Reshaping a minibinder against a Pseudomonas short-chain dehydrogenase

The target was a Pseudomonas short-chain dehydrogenase, possibly just one domain of it: MPDMIPLTTLSQPHEDVLYVNLQAPVDHLMGTAERRLESLSVLLRLLEDSADEMPMPLGVARLSASLAPLLEEARQLYELAERKARQVQAGA

The starting design was a 93-residue minibinder: SSKEIKKVFKKAMKEFKKAKTDKSKLKIYIKYLRFVLKNDEDDDDDDDEEEEVLGKLKKAAKSAKDKDGKYFVRLQFRVVGVIFSRIRLRRRR

The two are predicted to dock like this:
């Protein structure tokens, strides 16, 4: 299992800048994913409360593009945490 | 639960198709995301349930006629992936 895996291409257009450190404990990977979900929840709450007051149209397409990196980072981090947890259980 | 995710998705798609304004579509989209991301699940049948939910999303993607509907379905694939990965990980701890 490599020590570093590039972060999703939804968050960077090339695979050579941001990496997930797989030497980090499973709990750190999970906590980082949970941070993204917490940020997403706060943003969604704010958007629900202020949708009528926005100065420009916010469409589903723009919102989707803005939220997708947070969701995909969380998905990737959970997947990598799960993969690491399996390897620790099986061999370490 | 995955049963509730399917139920909520189905309801959200019906409301989304009825919505006539960008603001109405956006409100449905935000409300659904908040509900699904808050759903705390501890189900035993995740692999079969994930495949079934993804299958329904694929059918919805084929039937989506407008740009906003297609974006809604694409985001649902990511949300489903997040939820099921989180469930599997919590069970292994």
């Amino acid at each position: 299992m490599p020590d570093m895996i590039p972060l999703t291409t939804l968050s960077q257009p090339h695979e050579d800048v941001l990496y997930v450190n797989l030497q980090a404990p499973v709990d750190h990977l999970m906590g980082t994913a949970e941070r993204r979900l917490e940020s997403l929840s706060v943003l969604l709450r704010l958007l629900e409360d202020s949708a009528d007051e926005m100065p420009m149209p916010l469409g589903v397409a723009r919102l989707s593009a803005s939220l997708a990196p947070l969701l995909e980072e969380a998905r990737q981090l959970y997947e990598l945490a799960e993969r690491k947890a399996r390897q620790v259980q099986a061999g370490a | 639960s995955s049963k509730e995710i399917k139920k909520v998705f189905k309801k959200a798609m019906k409301e989304f198709k009825k919505a006539k304004t960008d603001k109405s579509k956006l409100k449905i989209y935000i409300k659904y995301l908040r509900f699904v991301l808050k759903n705390d699940e501890d189900d035993d049948d995740d692999d079969d349930e994930e495949e079934e939910v993804l299958g329904k999303l694929k059918k919805a993607a084929k039937s989506a006629k407008d740009k906003d509907g297609k974006y809604f379905v694409r985001l649902q694939f990511r949300v489903v992936g997040v939820i099921f990965s989180r469930i599997r990980l919590r069970r292994r701890r």

The site was mostly helical. Target L37, L40, L44, L47, V60, L63, L67, L71 and Y78 offered a largely nonpolar surface, with charged residues such as D27, R45, E48, D52 and E82 around it. The binder met it mainly with its second and fourth helices. Every structure and outcome here is a model's prediction, untested by experiment. Each variant was made from, and compared with, the best design so far, called the template.

We began with K23L, I30V and L33M in the binder's second helix. K23 had formed a salt bridge with target D52, I30 had rested against target L44, L47, E48 and L63, and L33 against L44. The variant was less likely to bind, by the model, and was dropped. It had no reliable placement on the target. Losing the salt bridge may have mattered, but the mutations could not be judged separately.

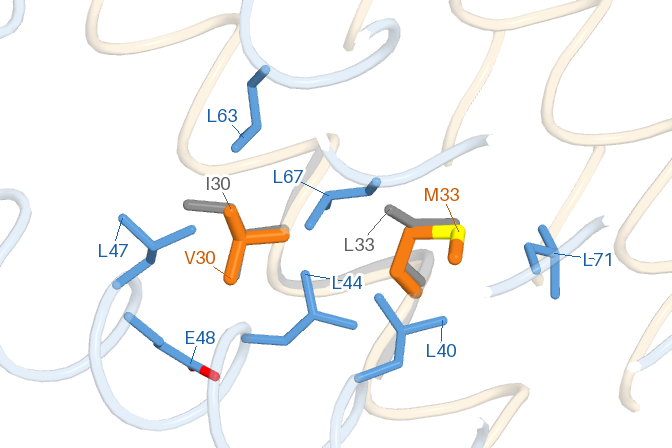
I30V and L33M near target L44, L47, E48 and L63, with old side chains gray, new ones orange and target residues blue. Each close-up shows one of several predicted models, with close polar atoms joined by dashes; a bond that most other predictions lack is treated as absent in the text.

Next came R34H alone. Binder R34 had lain along target L44 and R45 and paired with the charge of E48. Predicted binding was about the same, and the template stayed. Histidine still touched L44 and R45 and made a hydrogen bond to E48, which apparently stood in for the salt bridge.

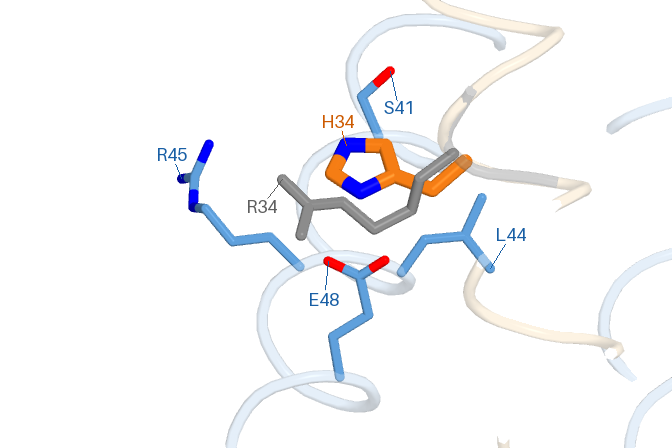
R34H beside target L44, R45 and E48.

Another variant combined L33N, G81E and R88E. Binder L33 had touched target L44, G81 had grazed R75, and R88 had formed a salt bridge with E82. The model rated it about as likely to bind as the template, which was retained. N33 hardly reached L44 and E88 had no lasting contact, while E81 settled against target R75 and binder R86 paired with target E34. Gains and losses may have cancelled.

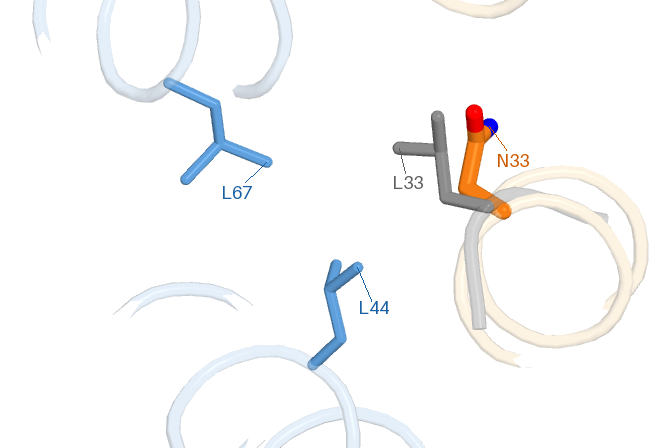
L33N with target L44 and L67.

K23N, L33E and R34W replaced the binder's partners for target D52, for L44, and for L44, R45 and E48, respectively. This variant was predicted to bind more weakly and was set aside. No dependable pose emerged. Removing salt bridges and putting a carboxylate beside a leucine were both plausible costs, though neither was isolated.

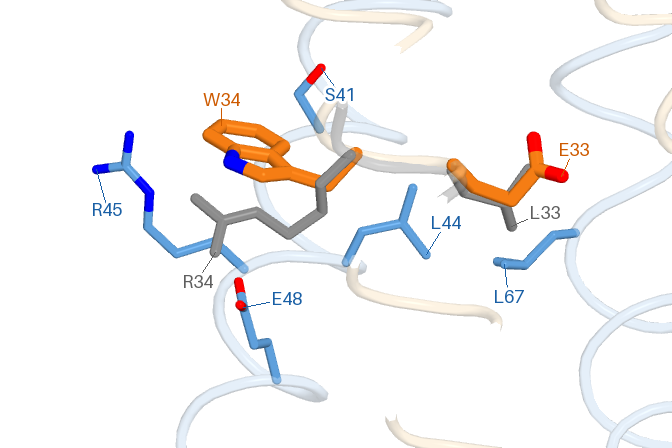
R34W and L33E near target L44, R45, E48 and L67.

I30A shortened the binder side chain that had touched target L44, L47, E48 and L63. By the model, the variant was more likely to bind, and it became the template. Alanine kept these neighbours except L63. Meanwhile binder K23 reached target A51, L26 reached L47, and L75 reached L67, although R88 lost its salt bridge with E82. The small, helix-friendly residue probably let the surrounding side chains seat better.

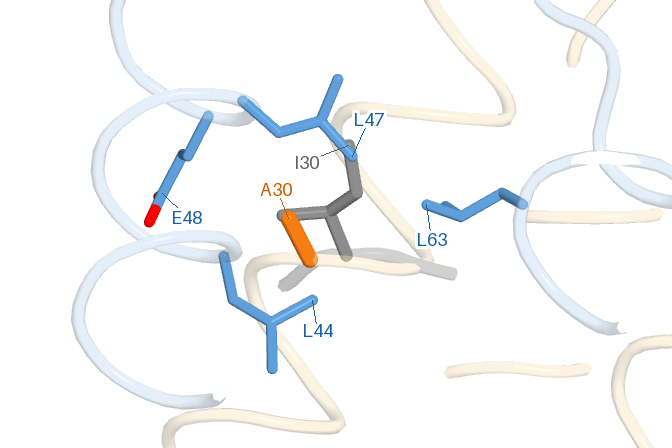
I30A among target L44, L47, E48 and L63.

K25M, Y29S and R34Y followed. Binder K25 had only brushed target V60, Y29 had covered V60, L63 and S64 with a hydrogen bond to S64, and R34 had bridged to E48. Predicted binding was far weaker, so none was kept. The model could not place the variant with confidence. Serine may have left the nonpolar patch uncovered, or tyrosine may have fitted poorly at 34.

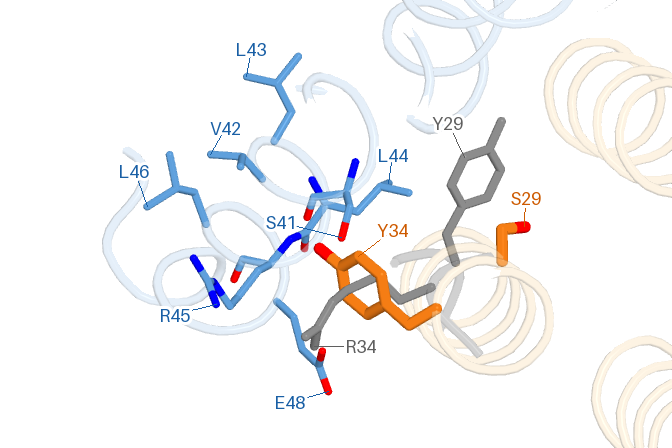
R34Y and Y29S, laid onto the earlier design's pose, with target L44, R45 and E48 among the residues drawn.

R34K then exchanged one positive side chain for another, where binder R34 had touched target L44 and R45 and paired with E48. The variant was far less likely to bind, by the model, and was discarded. It too lacked a reliable pose. Since histidine had been tolerated on the earlier template, charge seemed an insufficient explanation. Perhaps the flat, hydrogen-bonding ends of arginine and histidine suited this spot better than lysine's amine.

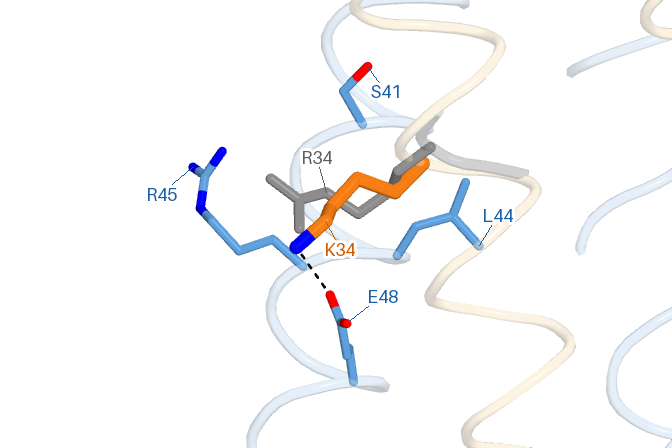
R34K beside target L44, R45 and E48.

L26V trimmed a binder leucine nestled among target L47, L58, V60 and L63. The prediction hardly moved, and leucine stayed. Valine exchanged V60 for G59, which binder D22 now touched as well. This hydrophobic patch seemed to accept some variation in shape.

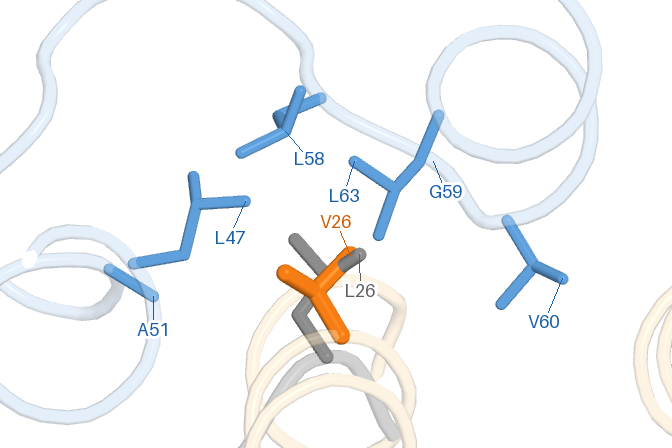
L26V among target L47, L58, G59, V60 and L63.

K27Q, K31E and R93S each removed a positive charge from the binder. K27 had touched target A51 and paired with D52, K31 had grazed E48, and the terminal R93 had paired with D27 and lain on M30. Weaker binding was predicted, and the template stood. Q27 only skimmed A51, E31 remained marginally against E48, and S93 had no steady partner. Binder L26 and A30 also lost target L47. A poorer charge match with the target's acidic residues was a likely cause.

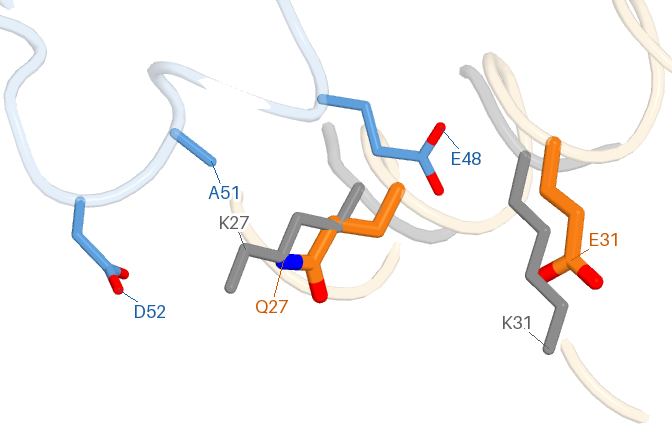
K27Q and K31E near target E48, A51 and D52.

G81A added a methyl group in the binder's fourth helix, where glycine had scarcely met target R75. This variant was predicted to bind more tightly and became the template. Alanine made little more contact with R75. Elsewhere, binder Y29 gained target L67 and a hydrogen bond to the S64 backbone, while L26 lost L47 and L63. Those shifts did not clearly explain the gain; alanine may simply have steadied the helix.

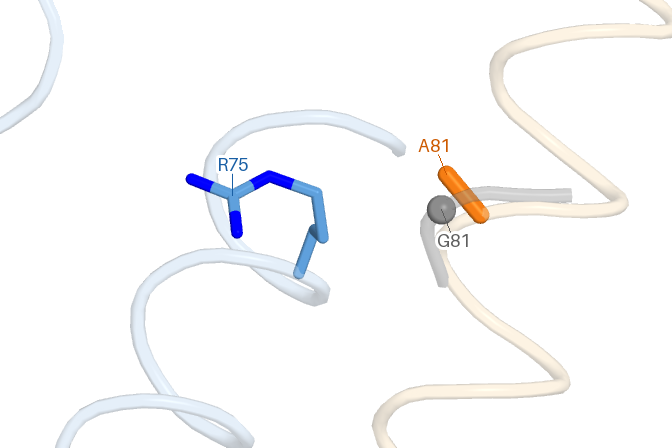
G81A next to target R75.

R34K returned, now with K38G and V82A. Binder R34 had paired with target E48, K38 had had no steady partner, and V82 had sat among target L37, L71, R75 and Y78. The model made binding far less likely, and the variant was dropped. K34 kept the salt bridge, but A82 lost L37 and L71, and binder A30 lost L44. Thinner packing and a glycine in the helix might have contributed, though R34K alone had already brought a large predicted loss.

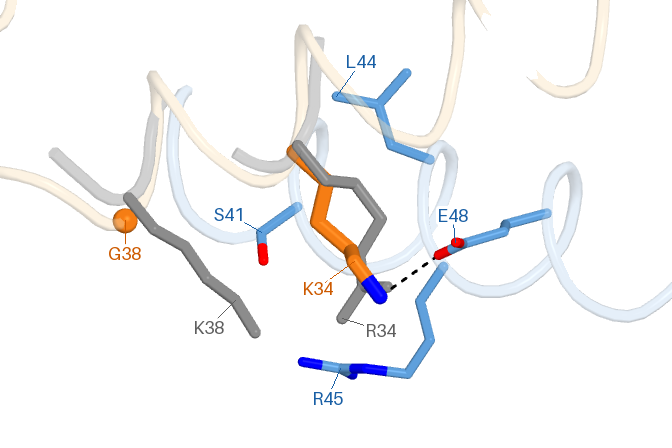
R34K and K38G near target S41, L44, R45 and E48.

Y29M, V79L and R92A came together. Binder Y29 had touched target V60, L63 and L67 and hydrogen-bonded to S64, and V79 had touched L71. R92 had paired with target E82 and hydrogen-bonded to Q89, but also lay close to the like charge of target R86. The variant was predicted to bind far more tightly and became the template.

M29 kept V60 and L63 without the hydrogen bonds, L79 kept L71, and A92 touched only target R86. Binder K25 and Y71 gained target V60, and L26 regained L63. Relief of charge repulsion, a more adaptable side chain at 29 and leucine's preference for helices could each have helped, but none could be singled out.

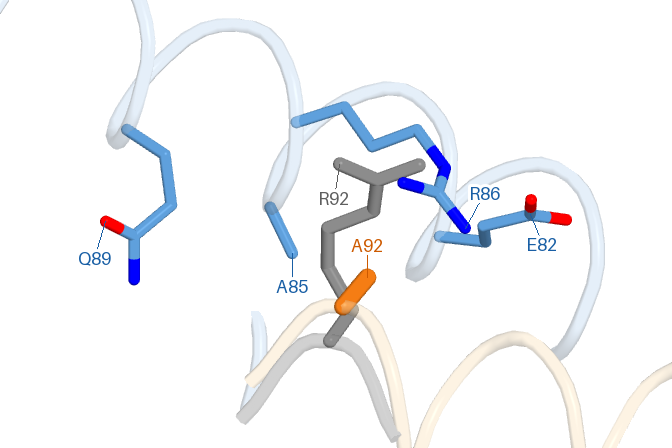
R92A near target E82, A85, R86 and Q89.

D22K, L75V and V82I were tried next. Binder D22 had touched target G59, L75 had spanned S64, L67 and A68, and V82 had sat among L37, L71, A74, R75 and Y78. Binding became less likely, by the model, so the template remained. K22 only grazed L58, I82 kept the same neighbours, and V75 held just S64. The shorter reach at 75 was a plausible, unproven cause.

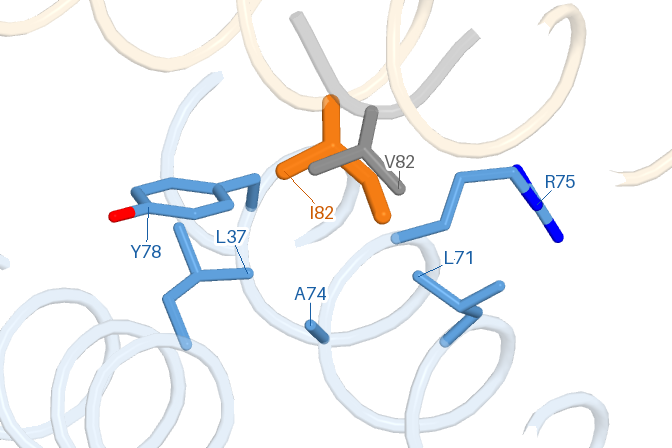
V82I among target L37, L71, A74, R75 and Y78.

D22W, A30F and R93K changed binder residues that had touched, in turn, target G59; L44, L47 and E48; and D27 and M30. The prediction was for much weaker binding, and the mutations were not kept. W22 spread over target M54, M56, P57 and L58, F30 added L63, and K93 preserved arginine's contacts. However, binder K25 lost V60 and L26 lost L63. The large rings may have displaced their neighbours, consistent with the earlier benefit of shrinking position 30.

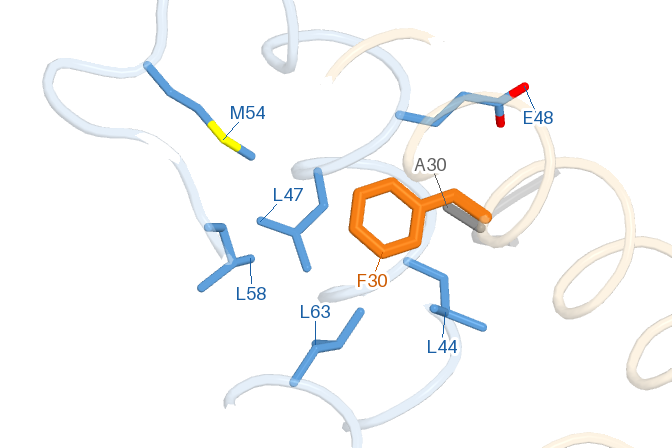
A30F among target L44, L47, E48, L58 and L63.

L26I moved the branch point of the binder side chain lying against target L47, L58, V60 and L63. It was about as likely to bind, by the model, and was not adopted. Like valine, isoleucine traded V60 for G59, again suggesting that several aliphatic shapes fitted here.

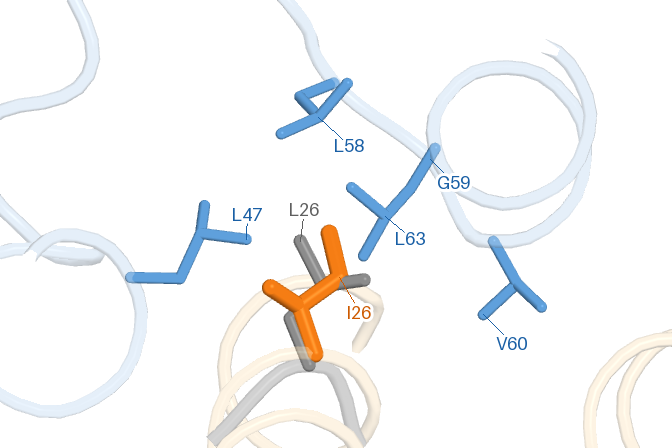
L26I among target L47, L58, G59, V60 and L63.

M29I put a branched residue where binder methionine had covered target V60 and L63. Predicted binding was essentially unchanged, and methionine stayed. Isoleucine touched the same residues, and binder K23 picked up target A51. Either side chain apparently gave enough nonpolar cover.

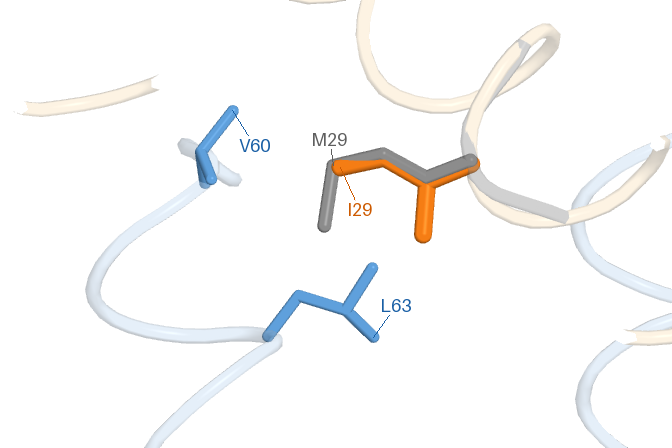
M29I against target V60 and L63.

The best design overall carried Y29M, I30A, V79L, G81A and R92A. It had a confidently modelled interface and was predicted to bind far more tightly than the start: SSKEIKKVFKKAMKEFKKAKTDKSKLKIMAKYLRFVLKNDEDDDDDDDEEEEVLGKLKKAAKSAKDKDGKYFVRLQFRLVAVIFSRIRLRRAR

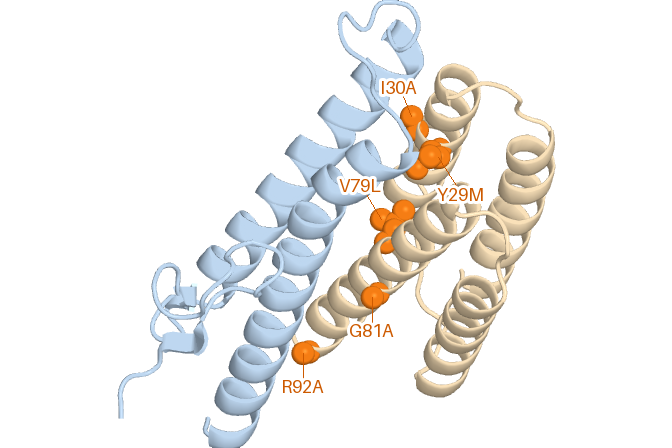
The final complex, with the target pale blue, the binder pale orange and side chains that differ from the start as orange spheres.

So what did this target want? On the binder's second helix, the predictions favored aliphatic side chains at 26 and 29, covering the patch around target L58, V60 and L63, and a small alanine at 30 against L44 and L47. On the fourth, they favored alanine over glycine at 81. The best design also used L75, L79 and V82 along target L67, L71 and Y78, and A92 beside target R86, though these were only tested in combinations.

Around that core, the predictions favored keeping binder R34 opposite target E48 and, less certainly, K23 and K27 near target D52 and R93 near D27. They argued most directly against lysine at 34. Variants with bulky rings at 22, 30 or 34, shortened side chains at 75 or 82, or several salt bridges to D52, E48 and D27 removed also fared poorly. Throughout, the model seemed to reward a close fit more than added contact.